The starting design is a 93-residue minibinder that lays a β-sheet against its target, a putative acetyltransferase from Planctomycetota.

Target sequence: MLDIRPMTIGDLALGRRLVAQAGWNQLEADWRRQMELQPDGGFVAELDGVGVGTVTTCRFGPVAWIAMMLVDEAYRGRGIGRALMVRALESLNANGVRSVRLDATPLGRPLYESLGFVAEATFDRYRGVLPPAAEQSGEPMARKADPLDLDAAIALDREVTGTDRGRLIRSLADEHPDSLRVAGEPGRVAGFLLSRPGRSARQIGPCLGDERAGPALLADARSRYAGEAVILDVPAANAPAAAQVRSWGLRAERELLRMGRGPRVAEDPRRIWAGSGPEKG

Starting design: DEVYERLLKKAKEEVNKEYKNPKLLGYLKIRFSGPSEKFPPREGYMFLFKDEDGKFLLVDAIDWKNGQVWLTLAEEDEDEDVEDLLEDFEVDE

This is the structural model for those sequences.
């Protein structure tokens, strides 16, 4: 009756339908990136041959992310979400993953807690239309990336997140090369920023950097994307980042709870100015 | 059937380790399909128990190859969440 099966490219229509139903921001490109990064990592719930739910997994060595947990609203409360999570966790265990992470909405939290996930951090999703950039004094710190900067940005990402997400960072940069901004000398970045379009707003992130680079990269994004609707996922532990985006009139619209199962992954939220999105942190 | 009984036996063994006289309230049968022909479809069950202290226990059991059974055990603290789950569960008589 209920069947949990591998996701294939033929399931993009289901993914788009469920994202739209949930009011989420992902585009088809986000689903395709997931399938390219982890071809065996997606699962679909079918009820009597009809797709009614999704989940994705993406492995980064011993650490993996679960995301895109979506169940058709007409079919919620029937154990489908739990069945999808059980399949995802079983698959990750079979592939030697030690630590599993996700960013939960408040409504999903009880399910994840029942499966052994523990709260690790809070992110707030800020949304709004970016105002015109204020006049800047001094030299600009953020610049266009050169060919040496991508490997340095990947190294910084690994240091800050505790996770080898190089495949993700490279994929985002290849898809949106003009969005890659860096602070620091060529090949020795103090920070970087990427962005991508979404259904209702541009996702600003990841943005990682020290106390000088982070604010400069965010200010650069404000100038570059003035007049656009944007979202940023800011750790509660980075009060300067929250203050900066609030000063632009952006408002926190929802909380995301970062949860983990298994050994804790050491990350430095004070150097996270915007997450890459709830799909992969 | 034989898979159900084997998985239920394993689930009961697990819940009896730490919980007092748990009773089966119901189950949900799930089919897990593999990514390829060399990973054949497997049956799984979500079993719901209640122990003498009123704790709700949810056990997921997957029939794994070579006689292995993958299990999870979770204690459910919210009666309202359990009532929603039971709407789709079959009752074992």

The binder's first strand pairs with the target strand at Leu2 and Ile4, while its other strands cover the target helix bearing Arg82, Ala83, Val86 and Glu90. The binder's second helix meets a target loop at Arg78. Structures and outcomes alike are computed, and none comes from an experiment.

The first trial introduces Asp60→Ile in the binder's third strand, where the aspartate forms a salt bridge with target Arg82 and rests on Val86. The predicted hold on the target tightens, and this design becomes the running best. Isoleucine packs against target Arg82 and Ala83, and binder Lys29 gains a backbone hydrogen bond to target Leu2. A branched hydrocarbon probably suits this partly nonpolar helix face better than a carboxylate, which is costly to shield from water.

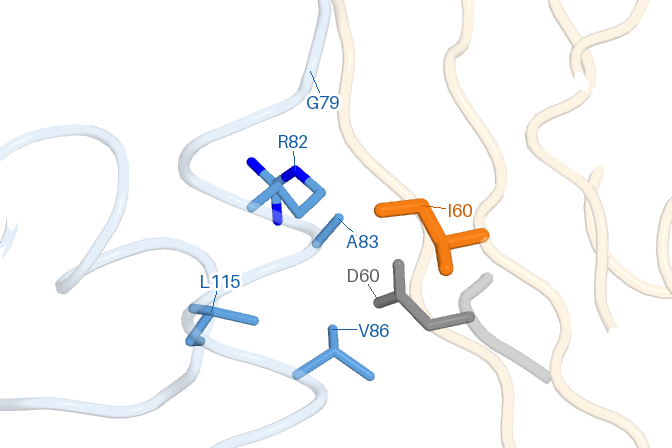
Asp60→Ile beside target Arg82, Ala83 and Val86, with the old side chain gray, the new one orange and target residues blue. Only one of the repeated predictions is pictured each time, with dashes for its possible hydrogen bonds; only those that persist from model to model count as bonds in the text.

Trial 2 pairs Leu85→Thr with Asp88→Ala in the binder's second helix. Both original residues lie against target Arg78, the aspartate also forming a salt bridge. Predicted affinity roughly equals that of the running best, which stands. Thr85 hydrogen-bonds to the backbone of target Gly77, while Ala88 hardly reaches Arg78. The salt bridge may be dispensable, or the new bond may offset its loss.

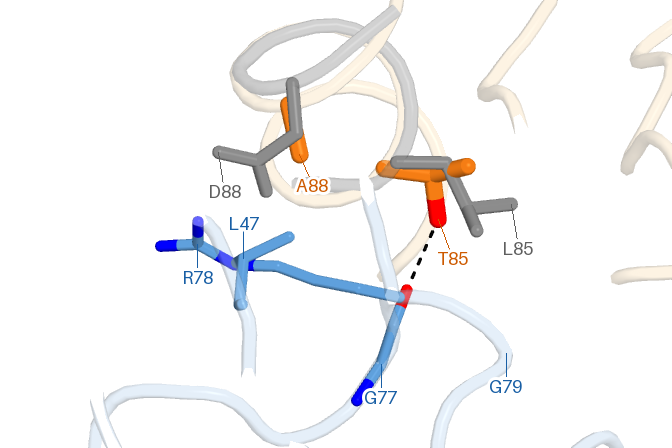
Leu85→Thr and Asp88→Ala near target Leu47, Gly77 and Arg78.

Trial 3 combines Ser33→Thr, just after the first strand, with Thr72→Asp and Ala74→Gly in the fourth. The serine hydrogen-bonds to target Asp3 and the Ile4 backbone, whereas the other two only graze the helix around target Arg82. The modelled association seems to improve, and all three mutations are kept. Asp72 forms a salt bridge with target Arg82 and packs on Val86. Thr33 loses the bond to target Asp3 but adds one from its backbone to Arg87. Restoring a charge partner for Arg82 plausibly helps, although no mutation is isolated.

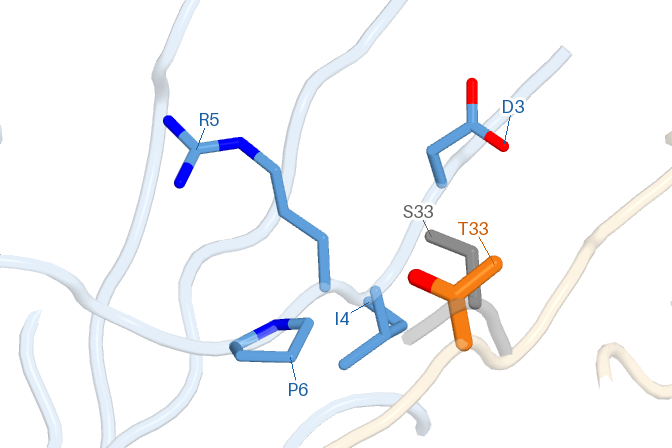
Ser33→Thr beside target Asp3, Ile4, Arg5 and Pro6.

Trial 4 makes Leu58→Phe, Ile60→Trp and Leu85→Met. The first two sit in the third strand, with Leu58 skimming target Gly79 and Arg82, and Ile60 covering Arg82, Ala83 and Val86. Leu85 contacts target Gly77 and Arg78. Against the running best, predicted binding is far weaker, and the set is discarded. The binder cannot be placed with confidence, so no new contacts can be read. Two aromatic rings may overfill the space between sheet and helix.

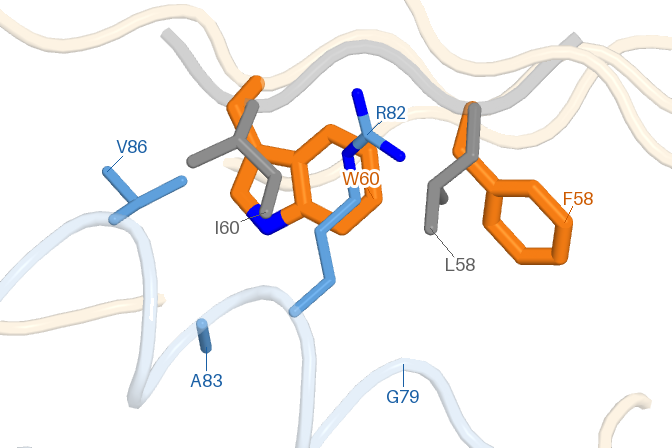
Ile60→Trp and Leu58→Phe with target Gly79, Arg82, Ala83 and Val86.

Trial 5 brings together Leu28→Ala in the first strand, Leu73→Ile in the fourth and Leu85→Tyr. Leu28 brushes target Met1 and Leu2, Leu73 brushes Arg82, and Leu85 lies along Gly77 and Arg78. The predicted hold is essentially unchanged, so the running best remains. Tyr85 spreads over the target loop and hydrogen-bonds to the Gly79 backbone, and the Ile73 backbone bonds to target Arg82. Ala28 loses contact, however, and Lys29 loses its bond to target Leu2, so gains and losses may cancel.

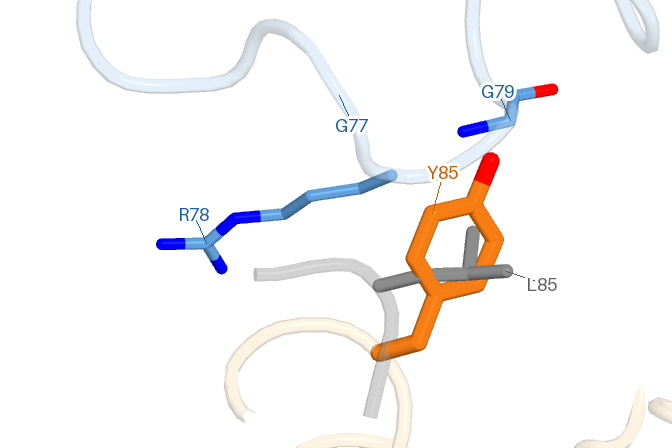
Leu85→Tyr against target Gly77, Arg78 and Gly79.

Trial 6 couples Leu85→Met with Phe89→Tyr in the following loop. The leucine packs on target Arg78 and bonds through its backbone to Gly77, while the phenylalanine has no consistent contact. Predicted affinity exceeds that of the running best, and both mutations are carried forward. Met85 keeps the packing on target Arg78 without the backbone bond, and Tyr89 just reaches that arginine. Flexible methionine may fit its aliphatic stem better, though the contacts explain little. Met85 alone now seems an unlikely cause of the loss in trial 4.

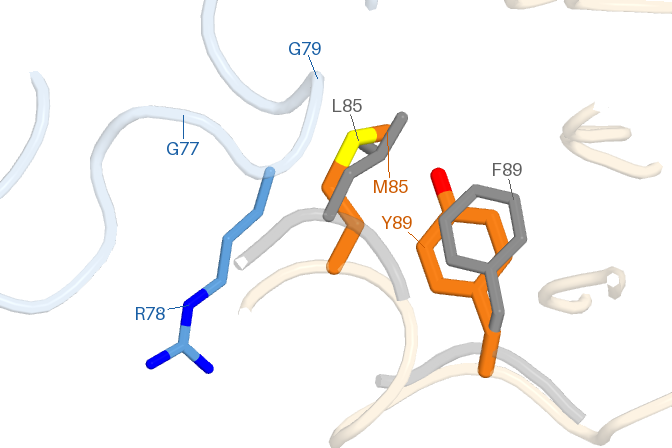
Leu85→Met and Phe89→Tyr near target Gly77, Arg78 and Gly79.

Trial 7 replaces two acids in the second helix through Asp84→Lys and Asp88→Leu. Asp84 scarcely meets target Arg78, whereas Asp88 forms a salt bridge with it and also touches Leu47. The association seems to improve in the model, and the pair is adopted. Lys84 lies along target Gly77 and Arg78, and Leu88 packs against Leu47 and Arg78. Nonpolar contact here appears to be worth more than an exposed ion pair.

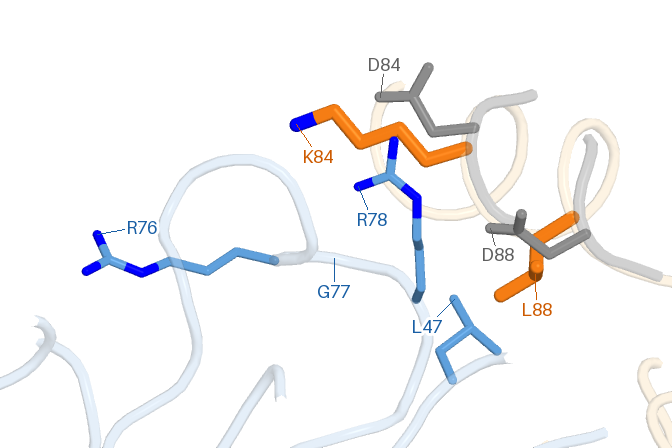
Asp88→Leu and Asp84→Lys with target Leu47, Gly77 and Arg78.

Trial 8 tests Leu28→Tyr with Leu88→Ala. Leu28 is at the fringe of target Met1 and Leu2, while Leu88 rests on Leu47 and Arg78. Compared with the running best, computed binding is weaker, and neither mutation is retained. Tyr28 reaches target Met1, Leu2 and Leu47, but Ala88 gives up nearly all contact. Alanine was tolerated in trial 2, where it replaced aspartate, so the cost may lie in losing leucine's packing. Crowding by the tyrosine is also possible.

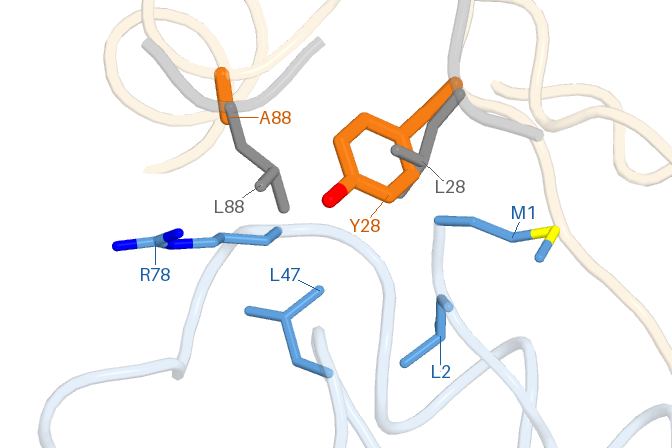
Leu28→Tyr and Leu88→Ala near target Met1, Leu2, Leu47 and Arg78.

Trial 9 introduces Arg42→His, Trp64→His and Gly74→Glu across the sheet. Arg42 forms a salt bridge with target Glu90 while lying near the like-charged Arg87. Trp64 grazes target Glu90, and Gly74 grazes Arg82. The predicted hold loosens, and the running best is left in place. Both histidines hydrogen-bond to target Glu90, and Glu74 pairs with Arg82 and bonds to Ser114. These additions may not repay the lost salt bridge, or the packing that binder Phe32 and Met46 lose on the target helix.

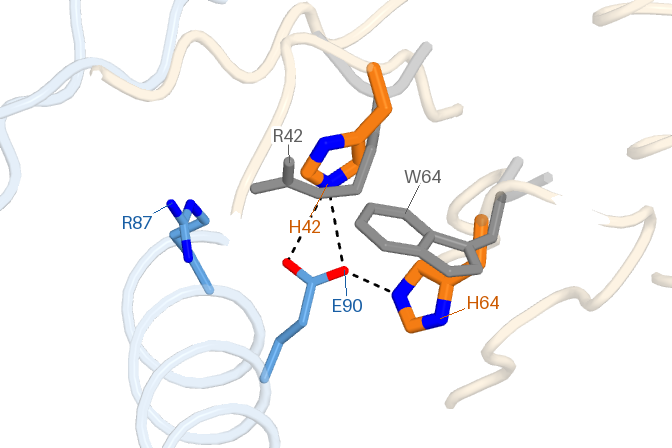
Arg42→His and Trp64→His beside target Arg87 and Glu90.

Trial 10 alters the first strand with Lys29→Glu and Ile30→Phe. The lysine packs on target Met1 and bonds through its backbone to Leu2, and the isoleucine sits against Leu2 and Ile4. Predicted affinity trails that of the running best by a wide margin, and the pair is dropped. Glu29 lacks the backbone bond, and Phe30 loses target Ile4. The bulky ring may disturb the strand pairing, although the charge reversal could also contribute.

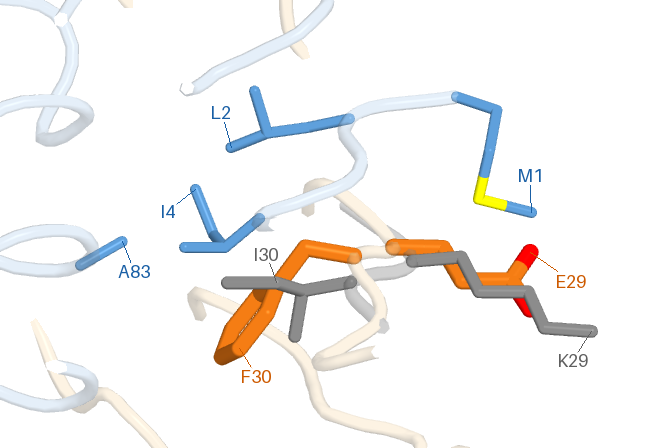
Ile30→Phe and Lys29→Glu with target Met1, Leu2, Ile4 and Ala83.

Trial 11 joins Gly34→Pro, in the loop after the first strand, with Asp81→Asn in the second helix. The glycine backbone hydrogen-bonds to target Arg87, and the aspartate touches Gly77. The modelled association seems to improve, giving a new running best. Asn81 keeps its contact, and Pro34 only skims target Pro6 and Arg87. Neighbouring Thr33, however, now bonds to target Asp3 and packs on Arg5 and Pro6. Proline may stiffen the loop in a useful shape, though its effect cannot be separated from that of Asn81.

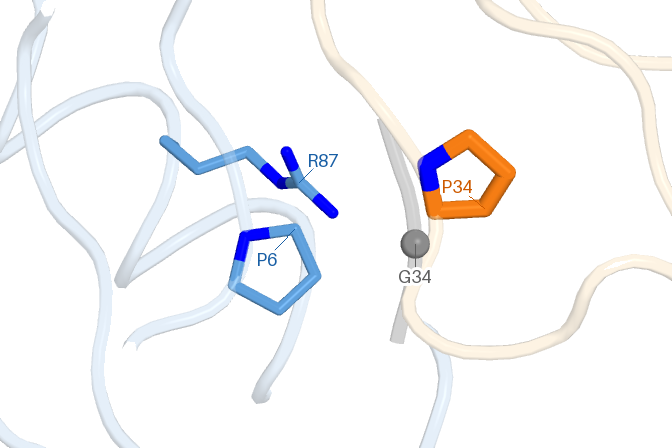
Gly34→Pro near target Pro6 and Arg87.

Trial 12 makes Ile30→Leu and Phe49→Ile. Ile30 packs on target Leu2 and Ile4, while Phe49, in the second strand, has no stable contact. Predicted binding is about equivalent to that of the running best, which is retained. Ile49 stays clear of the target, and Leu30 keeps target Leu2 but loses Ile4. Losing that contact therefore seems insufficient to explain trial 10.

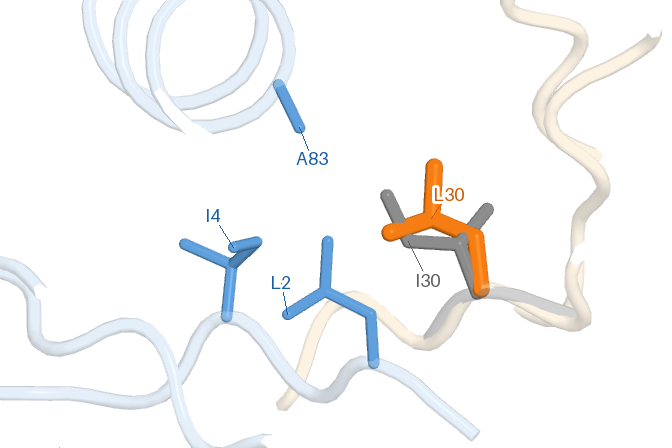
Ile30→Leu beside target Leu2, Ile4 and Ala83.

Trial 13 combines Lys29→Pro with Pro35→Val. Lys29 contacts target Met1 and the Leu2 backbone, and the loop residue Pro35 rests on target Pro6. The computed hold is about the same, and neither mutation is adopted. Pro29 preserves both contacts, and Val35 adds one with target Asp40. Position 29 apparently needs no positive charge, and its backbone bond may matter more.

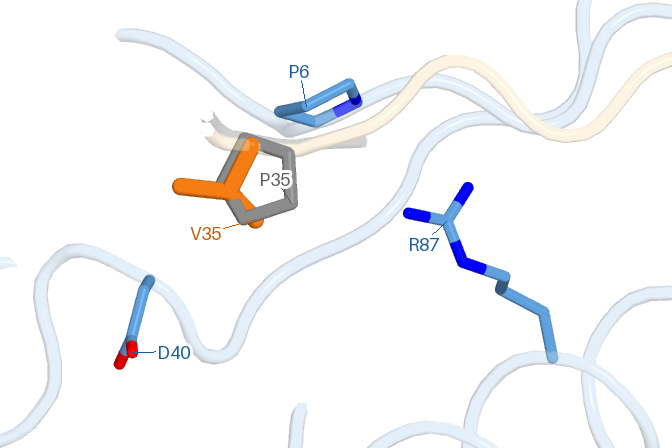
Pro35→Val near target Pro6, Asp40 and Arg87.

Trial 14 tests Leu28→Met alone, where the leucine lightly touches target Met1 and Leu2. Predicted affinity is level with that of the running best, which stands. Methionine packs on target Leu2, but extra contact at this edge seems to count for little.

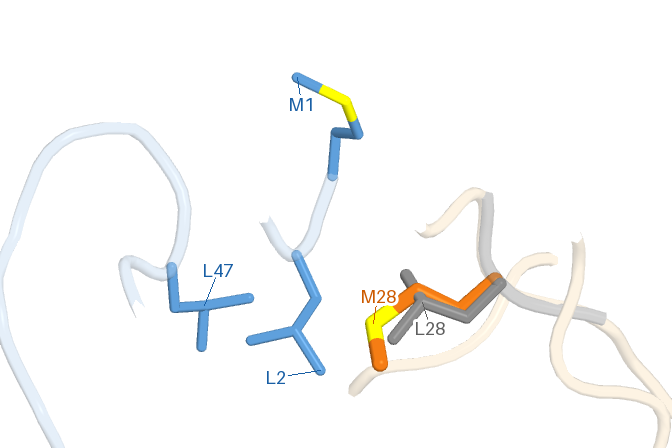
Leu28→Met with target Met1, Leu2 and Leu47.

Trial 15 pairs Pro35→Val with Trp64→Gln in the third strand. The proline lies on target Pro6, and the tryptophan brushes Glu90 and Asn93. The modelled association seems to hold steady, leaving the running best unchanged. Val35 again reaches target Asp40, and Gln64 hydrogen-bonds to Glu90. That bond is probably exposed enough for water to compete with it.

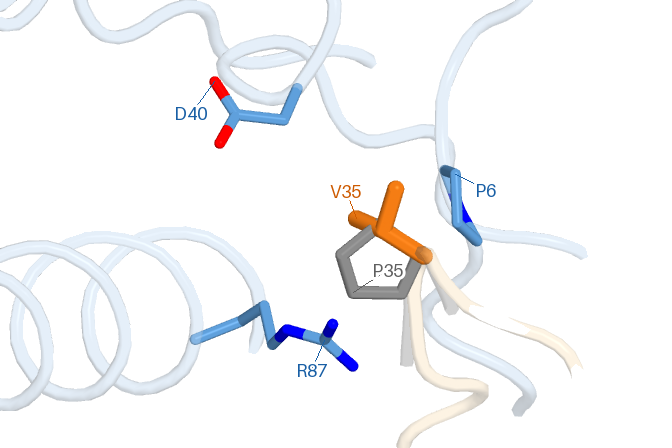
Pro35→Val beside target Pro6, Asp40 and Arg87.

Trial 16 makes Glu75→Met in the fourth strand, where the glutamate has no lasting target contact. Against the running best, predicted binding is weaker, and the mutation is set aside. Methionine makes no steady contact either. Binder Lys84 loses its packing on target Gly77 and Leu73 gains a backbone bond to target Arg82, but these shifts do not clearly explain the result.

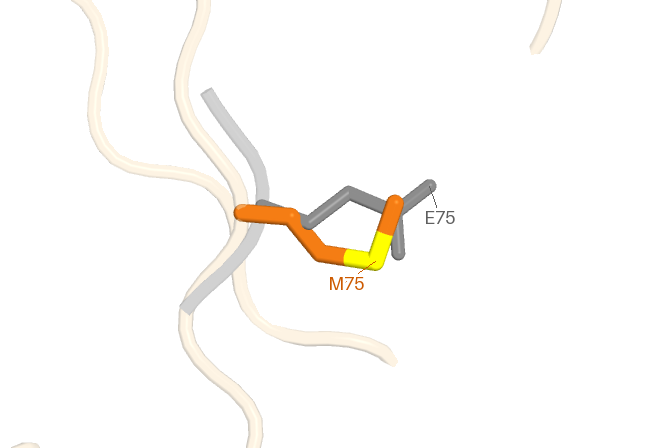
Glu75→Met, with no target residue close enough to be drawn.

The best design overall is that of trial 11, carrying Ser33→Thr, Gly34→Pro, Asp60→Ile, Thr72→Asp, Ala74→Gly, Asp81→Asn, Asp84→Lys, Leu85→Met, Asp88→Leu and Phe89→Tyr. It is predicted to bind far better than the start, with a confidently modelled interface.

Final design: DEVYERLLKKAKEEVNKEYKNPKLLGYLKIRFTPPSEKFPPREGYMFLFKDEDGKFLLVIAIDWKNGQVWLDLGEEDEDENVEKMLELYEVDE

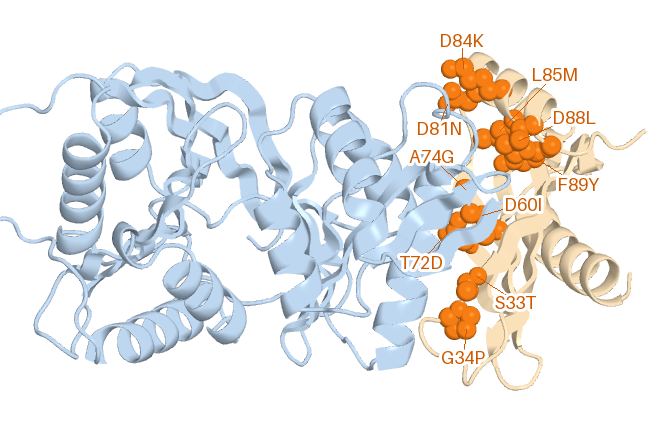
The final complex, with the target pale blue, the binder pale orange and side chains that differ from the start as orange spheres.

The predictions favor a binder whose residues 29 to 33 pair with the target's first strand, with isoleucine or leucine at 30 and a loop that sets Thr33 against target Asp3, Arg5 and Pro6. Over the target helix, they favor a medium-sized hydrophobic residue at 60, the only gain traced to a single mutation. Around it, binder Asp72 and Arg42 complement target Arg82 and Glu90, while Phe32, Met46 and Trp70 supply packing. At target Arg78 and Leu47, they favor side chains with long nonpolar portions, as in binder Lys84, Met85 and Leu88, with Tyr89 bonding to the Arg78 backbone. On evidence from combined mutations, they disfavor aromatic bulk at 30, 58 and 60, trimming Leu88 and giving up the Arg42 salt bridge. Added contacts at peripheral positions 28, 35 and 64 bring no predicted gain.